Tuning an antibody Fv against a DUF1425 protein

The target is a DUF1425 domain-containing protein from a Deltaproteobacteria bacterium. The site spans several strands and their adjoining loops, mixing charged side chains with hydrophobic ones.

Target sequence: MRGRARFIVVAGLGILACGSSRLAAAADAVVPREELSQKVVVRDVVVGDDGAVSGVLANTSGHRLREVRLLIRYQWLWRDEFHPGSDSPGTATYYVVPEEIPPGGTASFSYRPEPPLPRRSDGTFQTAVEVAGLLEFSD

Starting Fv: VH: QVQLVQSGAEVKKPGASVKVSCKASGYTFTEETINWVRQAPGQGLEWIGWIDPEDGKTKYNEKFKGRVTMTRDTSISTAYMELSRLRSDDTAVYYCATESPYLPFPLRYWGQGTLVTVSS VL: DIQMTQSPSSLSASVGDRVTITCKASQNINDNLAWFQQKPGKAPKALIYSASQKVSGVPSRFSGSGSGTDFTLTISSLQPEDFATYYCQQRKKGTITFGQGTKLEIK

Folding the sequences together gives this model.
Amino acid sequence: MRGRARFIVVAGLGILACGSSRLAAAADAVVPREELSQKVVVRDVVVGDDGAVSGVLANTSGHRLREVRLLIRYQWLWRDEFHPGSDSPGTATYYVVPEEIPPGGTASFSYRPEPPLPRRSDGTFQTAVEVAGLLEFSD
Amino acid sequence: QVQLVQSGAEVKKPGASVKVSCKASGYTFTEETINWVRQAPGQGLEWIGWIDPEDGKTKYNEKFKGRVTMTRDTSISTAYMELSRLRSDDTAVYYCATESPYLPFPLRYWGQGTLVTVSS
Amino acid sequence: DIQMTQSPSSLSASVGDRVTITCKASQNINDNLAWFQQKPGKAPKALIYSASQKVSGVPSRFSGSGSGTDFTLTISSLQPEDFATYYCQQRKKGTITFGQGTKLEIK
């Protein structure tokens, strides 16, 4: 595809990308999470009994989107506040959705943790999915 | 699939003790905590406590502390709840329920319940 | 201890109605709130966890909202199988408290 790509990167919390350049500088610019949520909506998130995550991405940007990058966080919630000698198994990973999403279109995603999440009785995972990056084509 | 099968109904006199069992299958028993919940006739749900089957650690609702003992036998994948010094207001259906390590906070799988009747 | 207060205690409604049930916590529980449905003679069934997340297989007409101390379960269009008793549940620091329940009856 020969379209002009805009790379949107979220580098950290509390940083705002003000009026990001539409050119190569945008690839290096930090983009607020708000701007990503204006372009793609994550909905219908389901976490399976094995920790697999699925859901739907809806393209609301009006442009073709590619390489939508999801940040999947598996936060460990301890059952008891007192847990000496135990380390949190919490983790996070990126998953790049392989499909291109046309304007107004949707794509399903499915991710299975590798390696499998540990199964422990001293807590539970709280799973969150957020958009961490994408390529937008103004063509 | 995950299944919790409880022992049968019991009739007890005030002052006695009751021990309800909960046999688990369809998952690795030591990987999910077992909660006990009761429901008096026509009333709401009341949490009694949980047991961690890996190490036997327990946490009890303060209302029951001193009268409840939760144990488990990992060799037969079975949890137990014993309530002592029974009184008439302990008449209830007693449930066991497990917590999933992958979904926070819902008691996902429940036993069928055990009716305990305490009457003079 | 955290107290959970549901409103209303009971309510009558017709098939097709929109129903709202509320749950108030005596202190901030963030989003650590679950909703359960219970039919007579049956064990409770989980509907919602983390205040607004649907358990797999729960119909789309069920939704949860809220955070902190005020939470709502909404059934957008009642079906005959929805007449039951509904409970909220909090879990904070290893302890569990249920609301007293809301009985939803056929008008």
């Amino acid at each position: 595809m020969r379209g002009r790509a805009r790379f949107i990167v979220v580098a950290g919390l509390g940083i705002l990308a003000c009026g990001s350049s539409r050119l190569a500088a945008a690839a290096d610019a930090v983009v607020p999470r708000e701007e990503l949520s204006q372009k793609v909506v994550v909905r219908d998130v389901v976490v399976g009994d094995d920790g697999a995550v699925s859901g739907v991405l809806a393209n609301t940007s009006g442009h073709r989107l590619r390489e939508v990058r999801l940040l999947i966080r598996y936060q460990w919630l301890w059952r008891d506040e007192f847990h000496p000698g135990s380390d949190s198994p919490g983790t996070a990973t990126y998953y790049v959705v392989p499909e291109e999403i046309p304007p107004g279109g949707t794509a399903s995603f499915s991710y299975r943790p590798e390696p499998p999440l540990p199964r422990r009785s001293d807590g539970t995972f709280q799973t969150a999915v957020e958009v961490a990056g994408l390529l937008e084509f103004s063509d | 699939q995950v299944q919790l099968v409880q022992s049968g109904a019991e009739v007890k006199k005030p002052g006695a003790s009751v021990k309800v069992s909960c046999k688990a299958s369809g998952y690795t028993f030591t990987e999910e905590t077992i909660n006990w919940v009761r429901q008096a006739p026509g009333q709401g749900l009341e949490w009694i406590g949980w047991i961690d089957p890996e190490d036997g650690k327990t946490k009890y609702n303060e209302k029951f502390k001193g009268r409840v003992t939760m144990t488990r036998d990992t060799s037969i994948s079975t949890a137990y709840m014993e309530l002592s010094r029974l009184r008439s207001d302990d008449t209830a259906v007693y449930y066991c329920a497990t917590e999933s390590p992958y979904l926070p906070f819902p008691l996902r799988y429940w036993g069928q319940g055990t009716l305990v009747t305490v009457s003079s | 201890d955290i107290q959970m207060t549901q409103s209303p205690s009971s309510l009558s409604a017709s098939v097709g109605d929109r129903v709202t049930i509320t749950c108030k916590a005596s202190q901030n529980i963030n989003d650590n709130l679950a909703w359960f449905q219970q039919k007579p003679g049956k064990a409770p069934k989980a509907l919602i966890y983390s205040a607004s997340q649907k358990v797999s297989g729960v119909p789309s007409r069920f939704s949860g909202s809220g955070s902190g101390t005020d939470f709502t379960l909404t059934i957008s269009s009642l079906q005959p199988e929805d007449f039951a008793t509904y409970y909220c549940q909090q879990r904070k620091k290893g302890t569990i408290t249920f609301g007293q329940g809301t009985k939803l009856e056929i008008k």

Every structure and effect described here comes from a model that predicts the complex and rates its interface, so nothing is measured. Binder residues are marked VH or VL and numbered sequentially along each chain, while unmarked residues belong to the target. Each round changes the running best, initially the starting Fv, and is compared with it.

What does VL D31S do in CDR-L1?

Result: Predicted affinity is about the same, and the substitution is not kept. VL Asp31 only grazes target Gln126, and serine makes no lasting contact, so there appears to be little at stake.

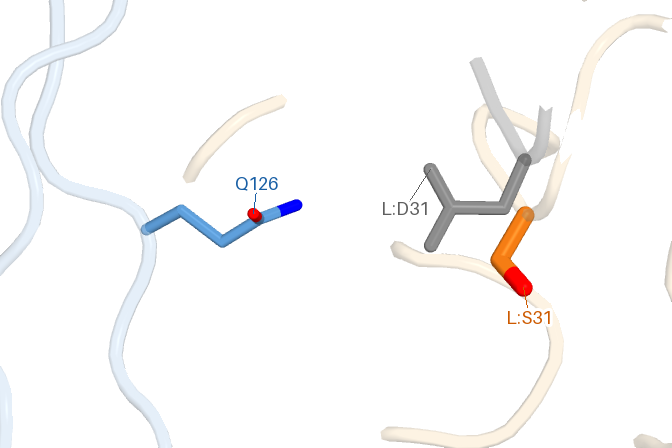
VL D31S near target Gln126, with the old side chain in gray, the new one in orange and the target in blue. Dashes in these pictures mark polar contacts in a single prediction; the discussion ignores those that don't recur across predictions.

How does VL G94E fare in CDR-L3?

Result: It is expected to reduce affinity sharply. VL Gly94 makes a backbone-to-backbone hydrogen bond with target Arg79, whereas the glutamate variant cannot be placed reliably. The loop may need glycine's small size or flexibility.

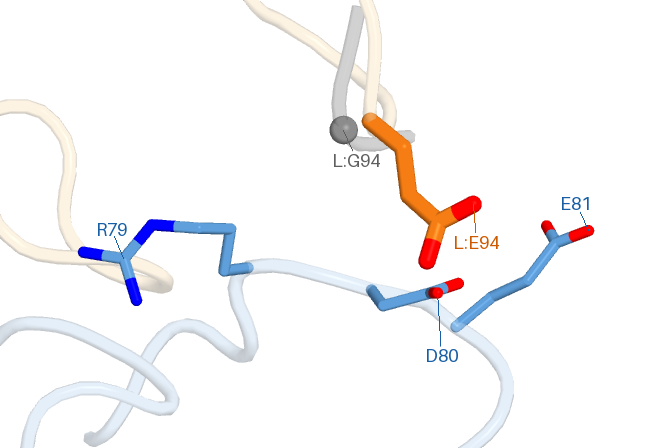
VL G94E overlaid on the earlier pose, with target Arg79, Asp80 and Glu81.

What happens with VH S100Q in CDR-H3?

Result: A large loss of affinity is predicted. VH Ser100 hydrogen-bonds to target Thr124 through its backbone, and with glutamine the model finds no convincing arrangement. Glutamine has the same backbone groups, so its longer side chain may be disturbing the loop.

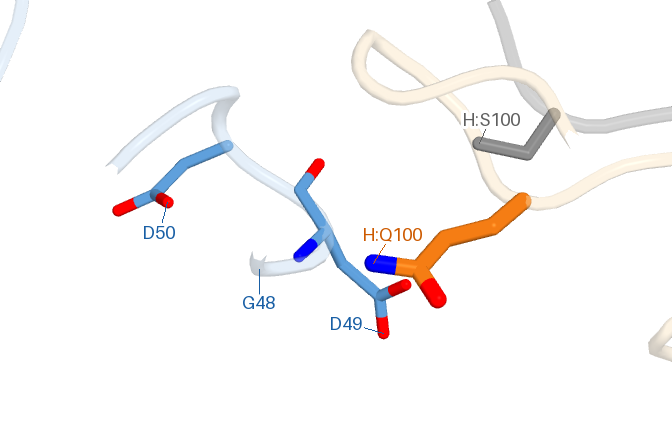
VH S100Q overlaid on the earlier pose, with target Gly48, Asp49 and Asp50.

And the shorter amide, VH S100N?

Result: This too is expected to reduce affinity greatly. The complex is again too uncertain to show what becomes of the Thr124 bond. Even asparagine may be too large here.

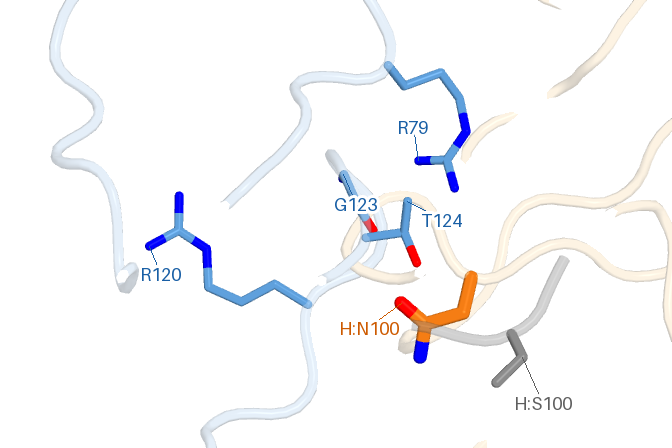
VH S100N overlaid on the earlier pose, with target Arg79, Arg120, Gly123 and Thr124.

What comes of VH E32Q in CDR-H1?

Result: It is expected to enhance affinity greatly and becomes the running best. VH Glu32 forms a salt bridge with target Arg119, while the neutral glutamine merely brushes Ser121. VL Arg91 also loses its packing against Arg79, and VL Gly94 its hydrogen bond there. These losses do not explain the gain. Perhaps holding a carboxylate partly away from water costs more than the salt bridge repays.

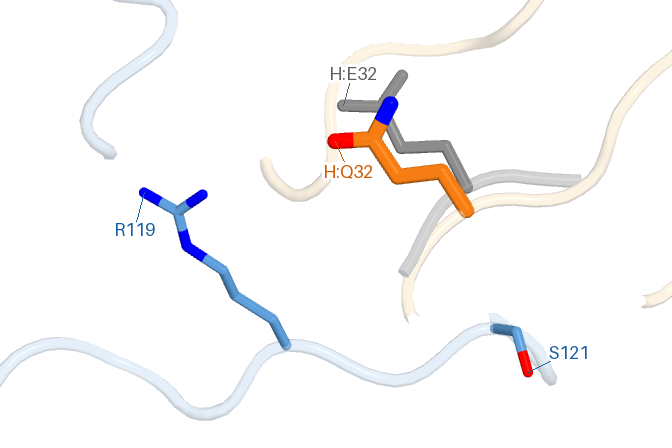
VH E32Q with target Arg119 and Ser121.

How does CDR-H3 respond to VH P104V?

Result: Predicted affinity falls steeply. VH Pro104 rests against target Gln126, and valine reaches Leu77 and Thr124 as well. The wider contact brings no net benefit, possibly because proline's ring holds the loop in a useful shape.

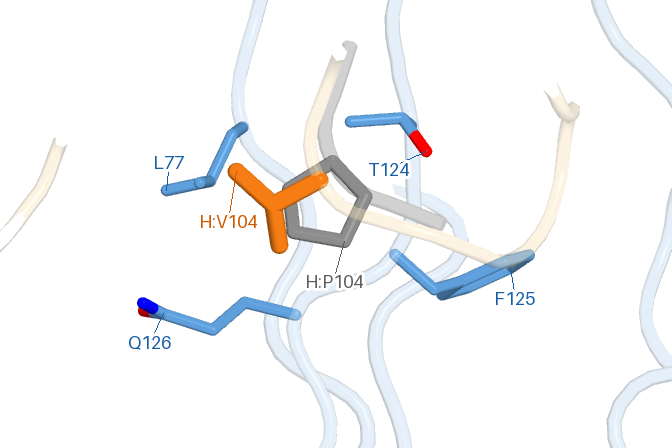
VH P104V with target Leu77, Thr124, Phe125 and Gln126.

What about VH Y109I, at the end of that loop?

Result: The substitution is expected to reduce affinity. VH Tyr109 hydrogen-bonds to target Asp49, while isoleucine makes no stable contact. VL Arg91 regains its packing against Arg79, which apparently cannot make up for the missing hydroxyl and aromatic ring.

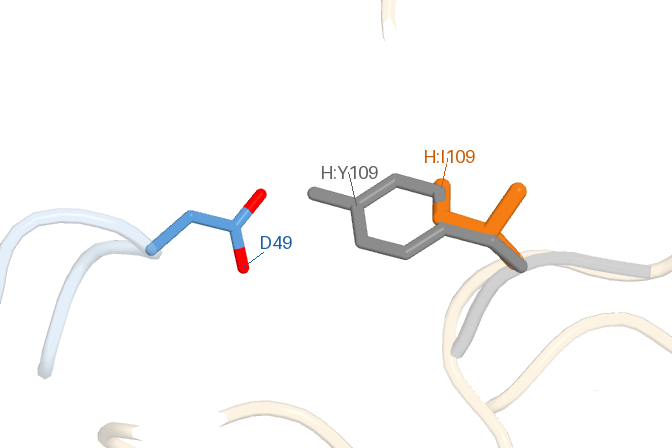
VH Y109I with target Asp49.

What does VH T33V do in CDR-H1?

Result: Enhanced affinity is predicted, and the substitution is carried forward. VH Thr33 lies against target Arg79 and hydrogen-bonds to it and to the Ser121 backbone. Valine swaps the hydroxyl for a methyl and keeps only the packing. Arginine offers a hydrocarbon stem as well as a charge, so a nonpolar neighbor may suit it better here.

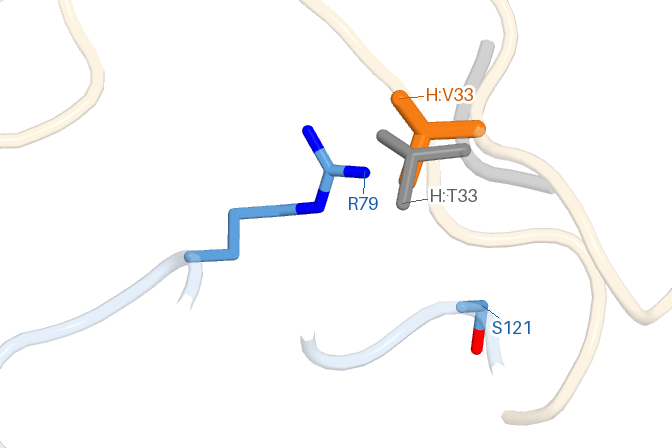
VH T33V with target Arg79 and Ser121.

How does VH Y102I fare in the middle of CDR-H3?

Result: It is expected to reduce affinity. VH Tyr102 nestles among target Asp49, Asp50, Gly51, Leu117, Arg119 and Phe125, hydrogen-bonding to Arg119 and the Leu117 backbone. Isoleucine loses those bonds and the Gly51 contact, although the VH Ser100 backbone gains a bond to Thr124. Its branched shape may fit this pocket less well.

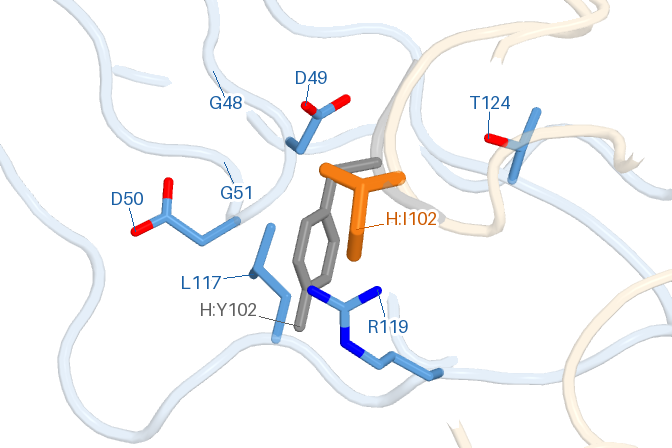
VH Y102I with target residues including Asp49, Asp50, Gly51, Leu117 and Arg119.

What follows from VH R108I, also in CDR-H3?

Result: Affinity is expected to hold steady, and the running best stands. VH Arg108 forms a salt bridge with target Asp49, and isoleucine puts no contact in its place. That bridge therefore seems dispensable.

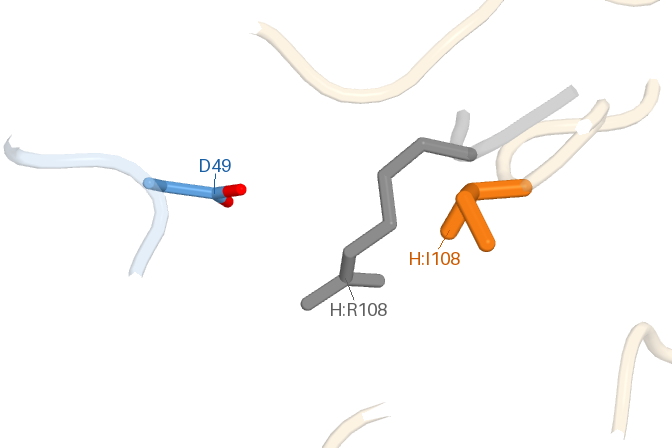
VH R108I with target Asp49.

Back in CDR-H1, what does VH Q32H do?

Result: A large reduction in affinity is predicted. Histidine, like glutamine, only skims target Ser121, but VH Phe105 loses its contacts with Leu77, Arg79 and Thr124. The rigid ring may be displacing CDR-H3.

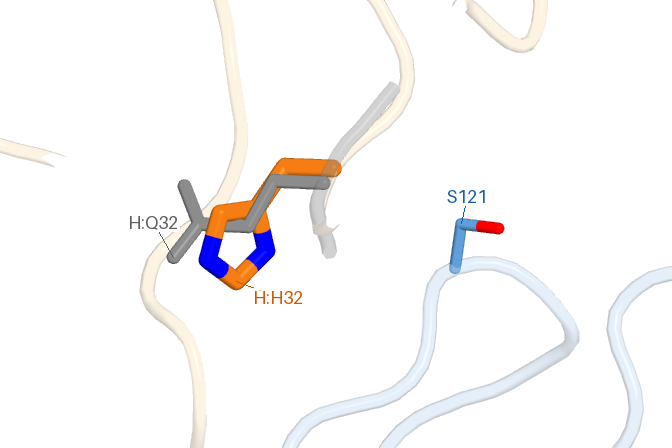
VH Q32H with target Ser121.

What happens with VH F105M in CDR-H3?

Result: Predicted affinity hardly moves, so phenylalanine stays. Methionine gives up the ring's contacts with target Leu77, Arg79 and Thr124. VH Val33 and VH Glu99 also let go of Arg79, and VH Pro101 loses its bond to Thr124. Arg79 instead forms a salt bridge with VH Asp52, close to the like-charged VH Lys57. The new pairing may offset the losses, though the contacts do not clearly explain the tie.

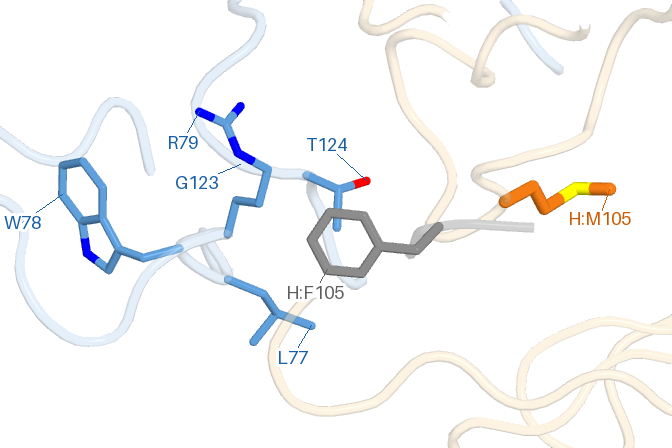
VH F105M with target Leu77, Trp78, Arg79, Gly123 and Thr124.

And VH F105W at the same position?

Result: This is expected to enhance affinity and joins the running best. Tryptophan keeps phenylalanine's contacts with target Leu77, Arg79 and Thr124 and adds Trp78. Its broader ring system probably covers this partly hydrophobic patch more fully.

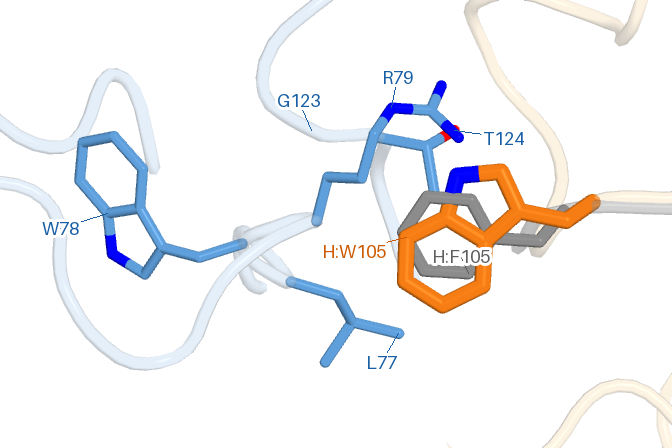
VH F105W with target Leu77, Trp78, Arg79, Gly123 and Thr124.

How does VH S100D fare?

Result: Affinity is expected to drop sharply. In the running best, VH Ser100 lightly touches target Asp49 and Thr124, while the aspartate variant has no trustworthy placement. Repulsion from Asp49 could contribute, but the neutral amides fare as poorly, making size or loop shape the likelier common cause.

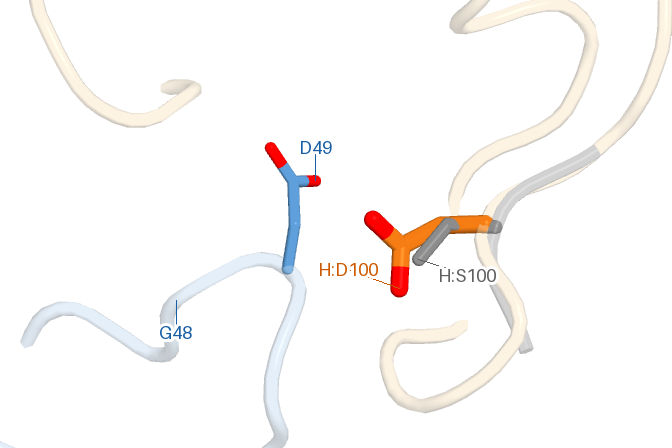
VH S100D overlaid on the earlier pose, with target Gly48 and Asp49.

What does the charge reversal VH R108E do?

Result: It is expected to reduce affinity greatly. The salt bridge to target Asp49 disappears, as does the VH Tyr109 bond to that residue. VH Tyr102 gains a hydrogen bond to Asp50 but loses contact with Gly51 and Phe125. Since isoleucine is tolerated, the likely problem is a negative charge near Asp49.

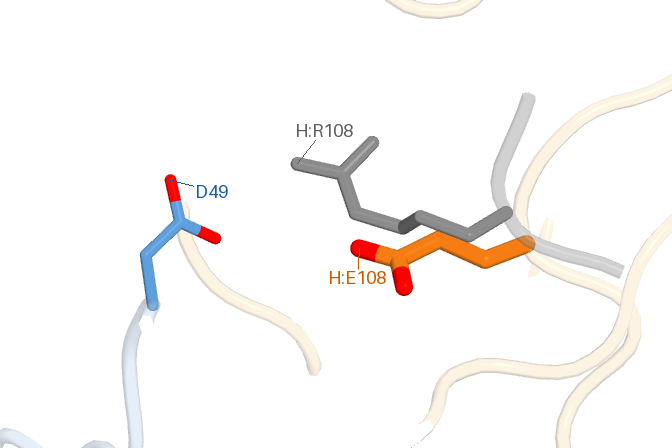
VH R108E with target Asp49.

What about VH R108V?

Result: No real change in affinity is predicted, and arginine remains. The salt bridge and the VH Tyr109 bond to target Asp49 are again lost, while VH Tyr102 trades its Phe125 contact for a bond to Asp50. This supports tolerance of neutral side chains here, and suggests that VH Tyr109 contributes more than its hydrogen bond.

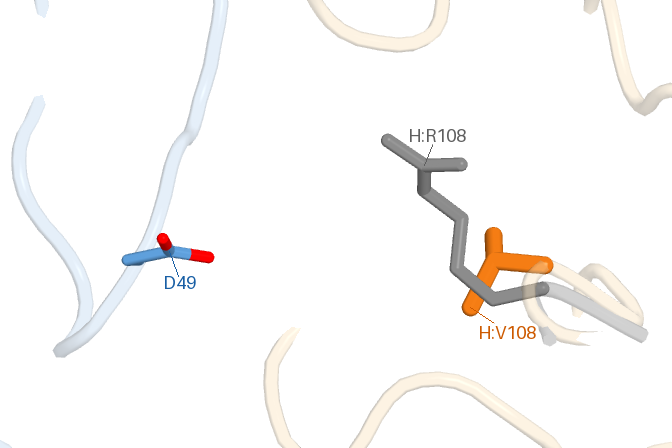
VH R108V with target Asp49.

What comes of VH Y102M?

Result: Expected affinity is about level, and the substitution is not kept. Like isoleucine, methionine loses the Gly51 contact and tyrosine's hydrogen bonds while still touching target Asp49, Asp50, Leu117, Arg119 and Phe125. Its backbone and that of VH Ser100 gain bonds to Thr124. A flexible, unbranched chain may settle into the pocket more easily than isoleucine does.

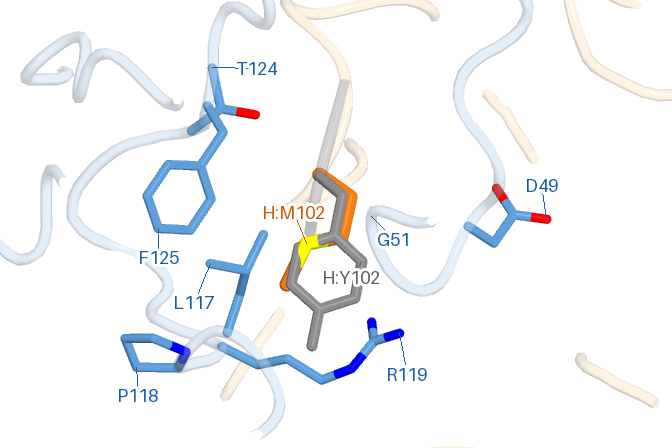
VH Y102M with target residues including Asp49, Leu117, Arg119, Thr124 and Phe125.

The overall best design carries VH E32Q + T33V + F105W, with VL unchanged. Its interface is modelled with confidence, and its predicted affinity is far above that of the starting Fv.

Final Fv: VH: QVQLVQSGAEVKKPGASVKVSCKASGYTFTEQVINWVRQAPGQGLEWIGWIDPEDGKTKYNEKFKGRVTMTRDTSISTAYMELSRLRSDDTAVYYCATESPYLPWPLRYWGQGTLVTVSS VL: DIQMTQSPSSLSASVGDRVTITCKASQNINDNLAWFQQKPGKAPKALIYSASQKVSGVPSRFSGSGSGTDFTLTISSLQPEDFATYYCQQRKKGTITFGQGTKLEIK

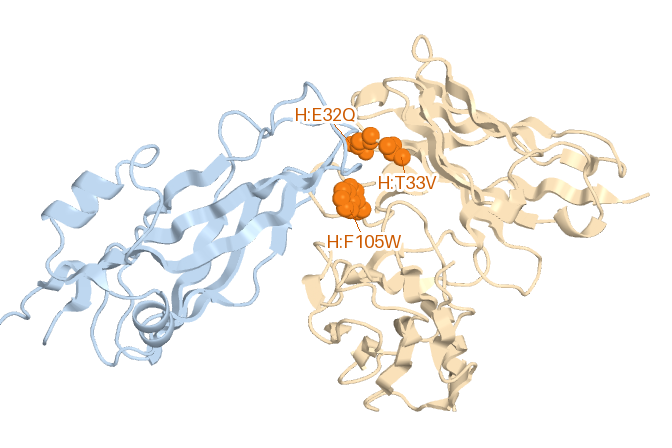
The final complex, with the target in pale blue, the binder in pale orange and the side chains changed by VH E32Q + T33V + F105W as orange spheres.

For this target, the predictions favor an interface carried by VH. Around target Arg79, they prefer nonpolar VH Val33 and the broad ring of VH Trp105, which also covers Leu77 and Trp78. VH Trp50 and VH Glu99 engage Arg79 too, though neither is varied. The pocket between target Asp49 and Arg119 takes tyrosine or methionine at VH 102, and VH 32 does best with glutamine.

The predictions also favor keeping VH Ser100, VH Pro104 and VL Gly94, probably for fit or loop shape, along with VH Tyr109. VH 108 accepts arginine, isoleucine or valine. The choices to avoid are glutamate at VH 108, glutamate or histidine at VH 32, isoleucine at VH 102, and larger side chains at VH 100.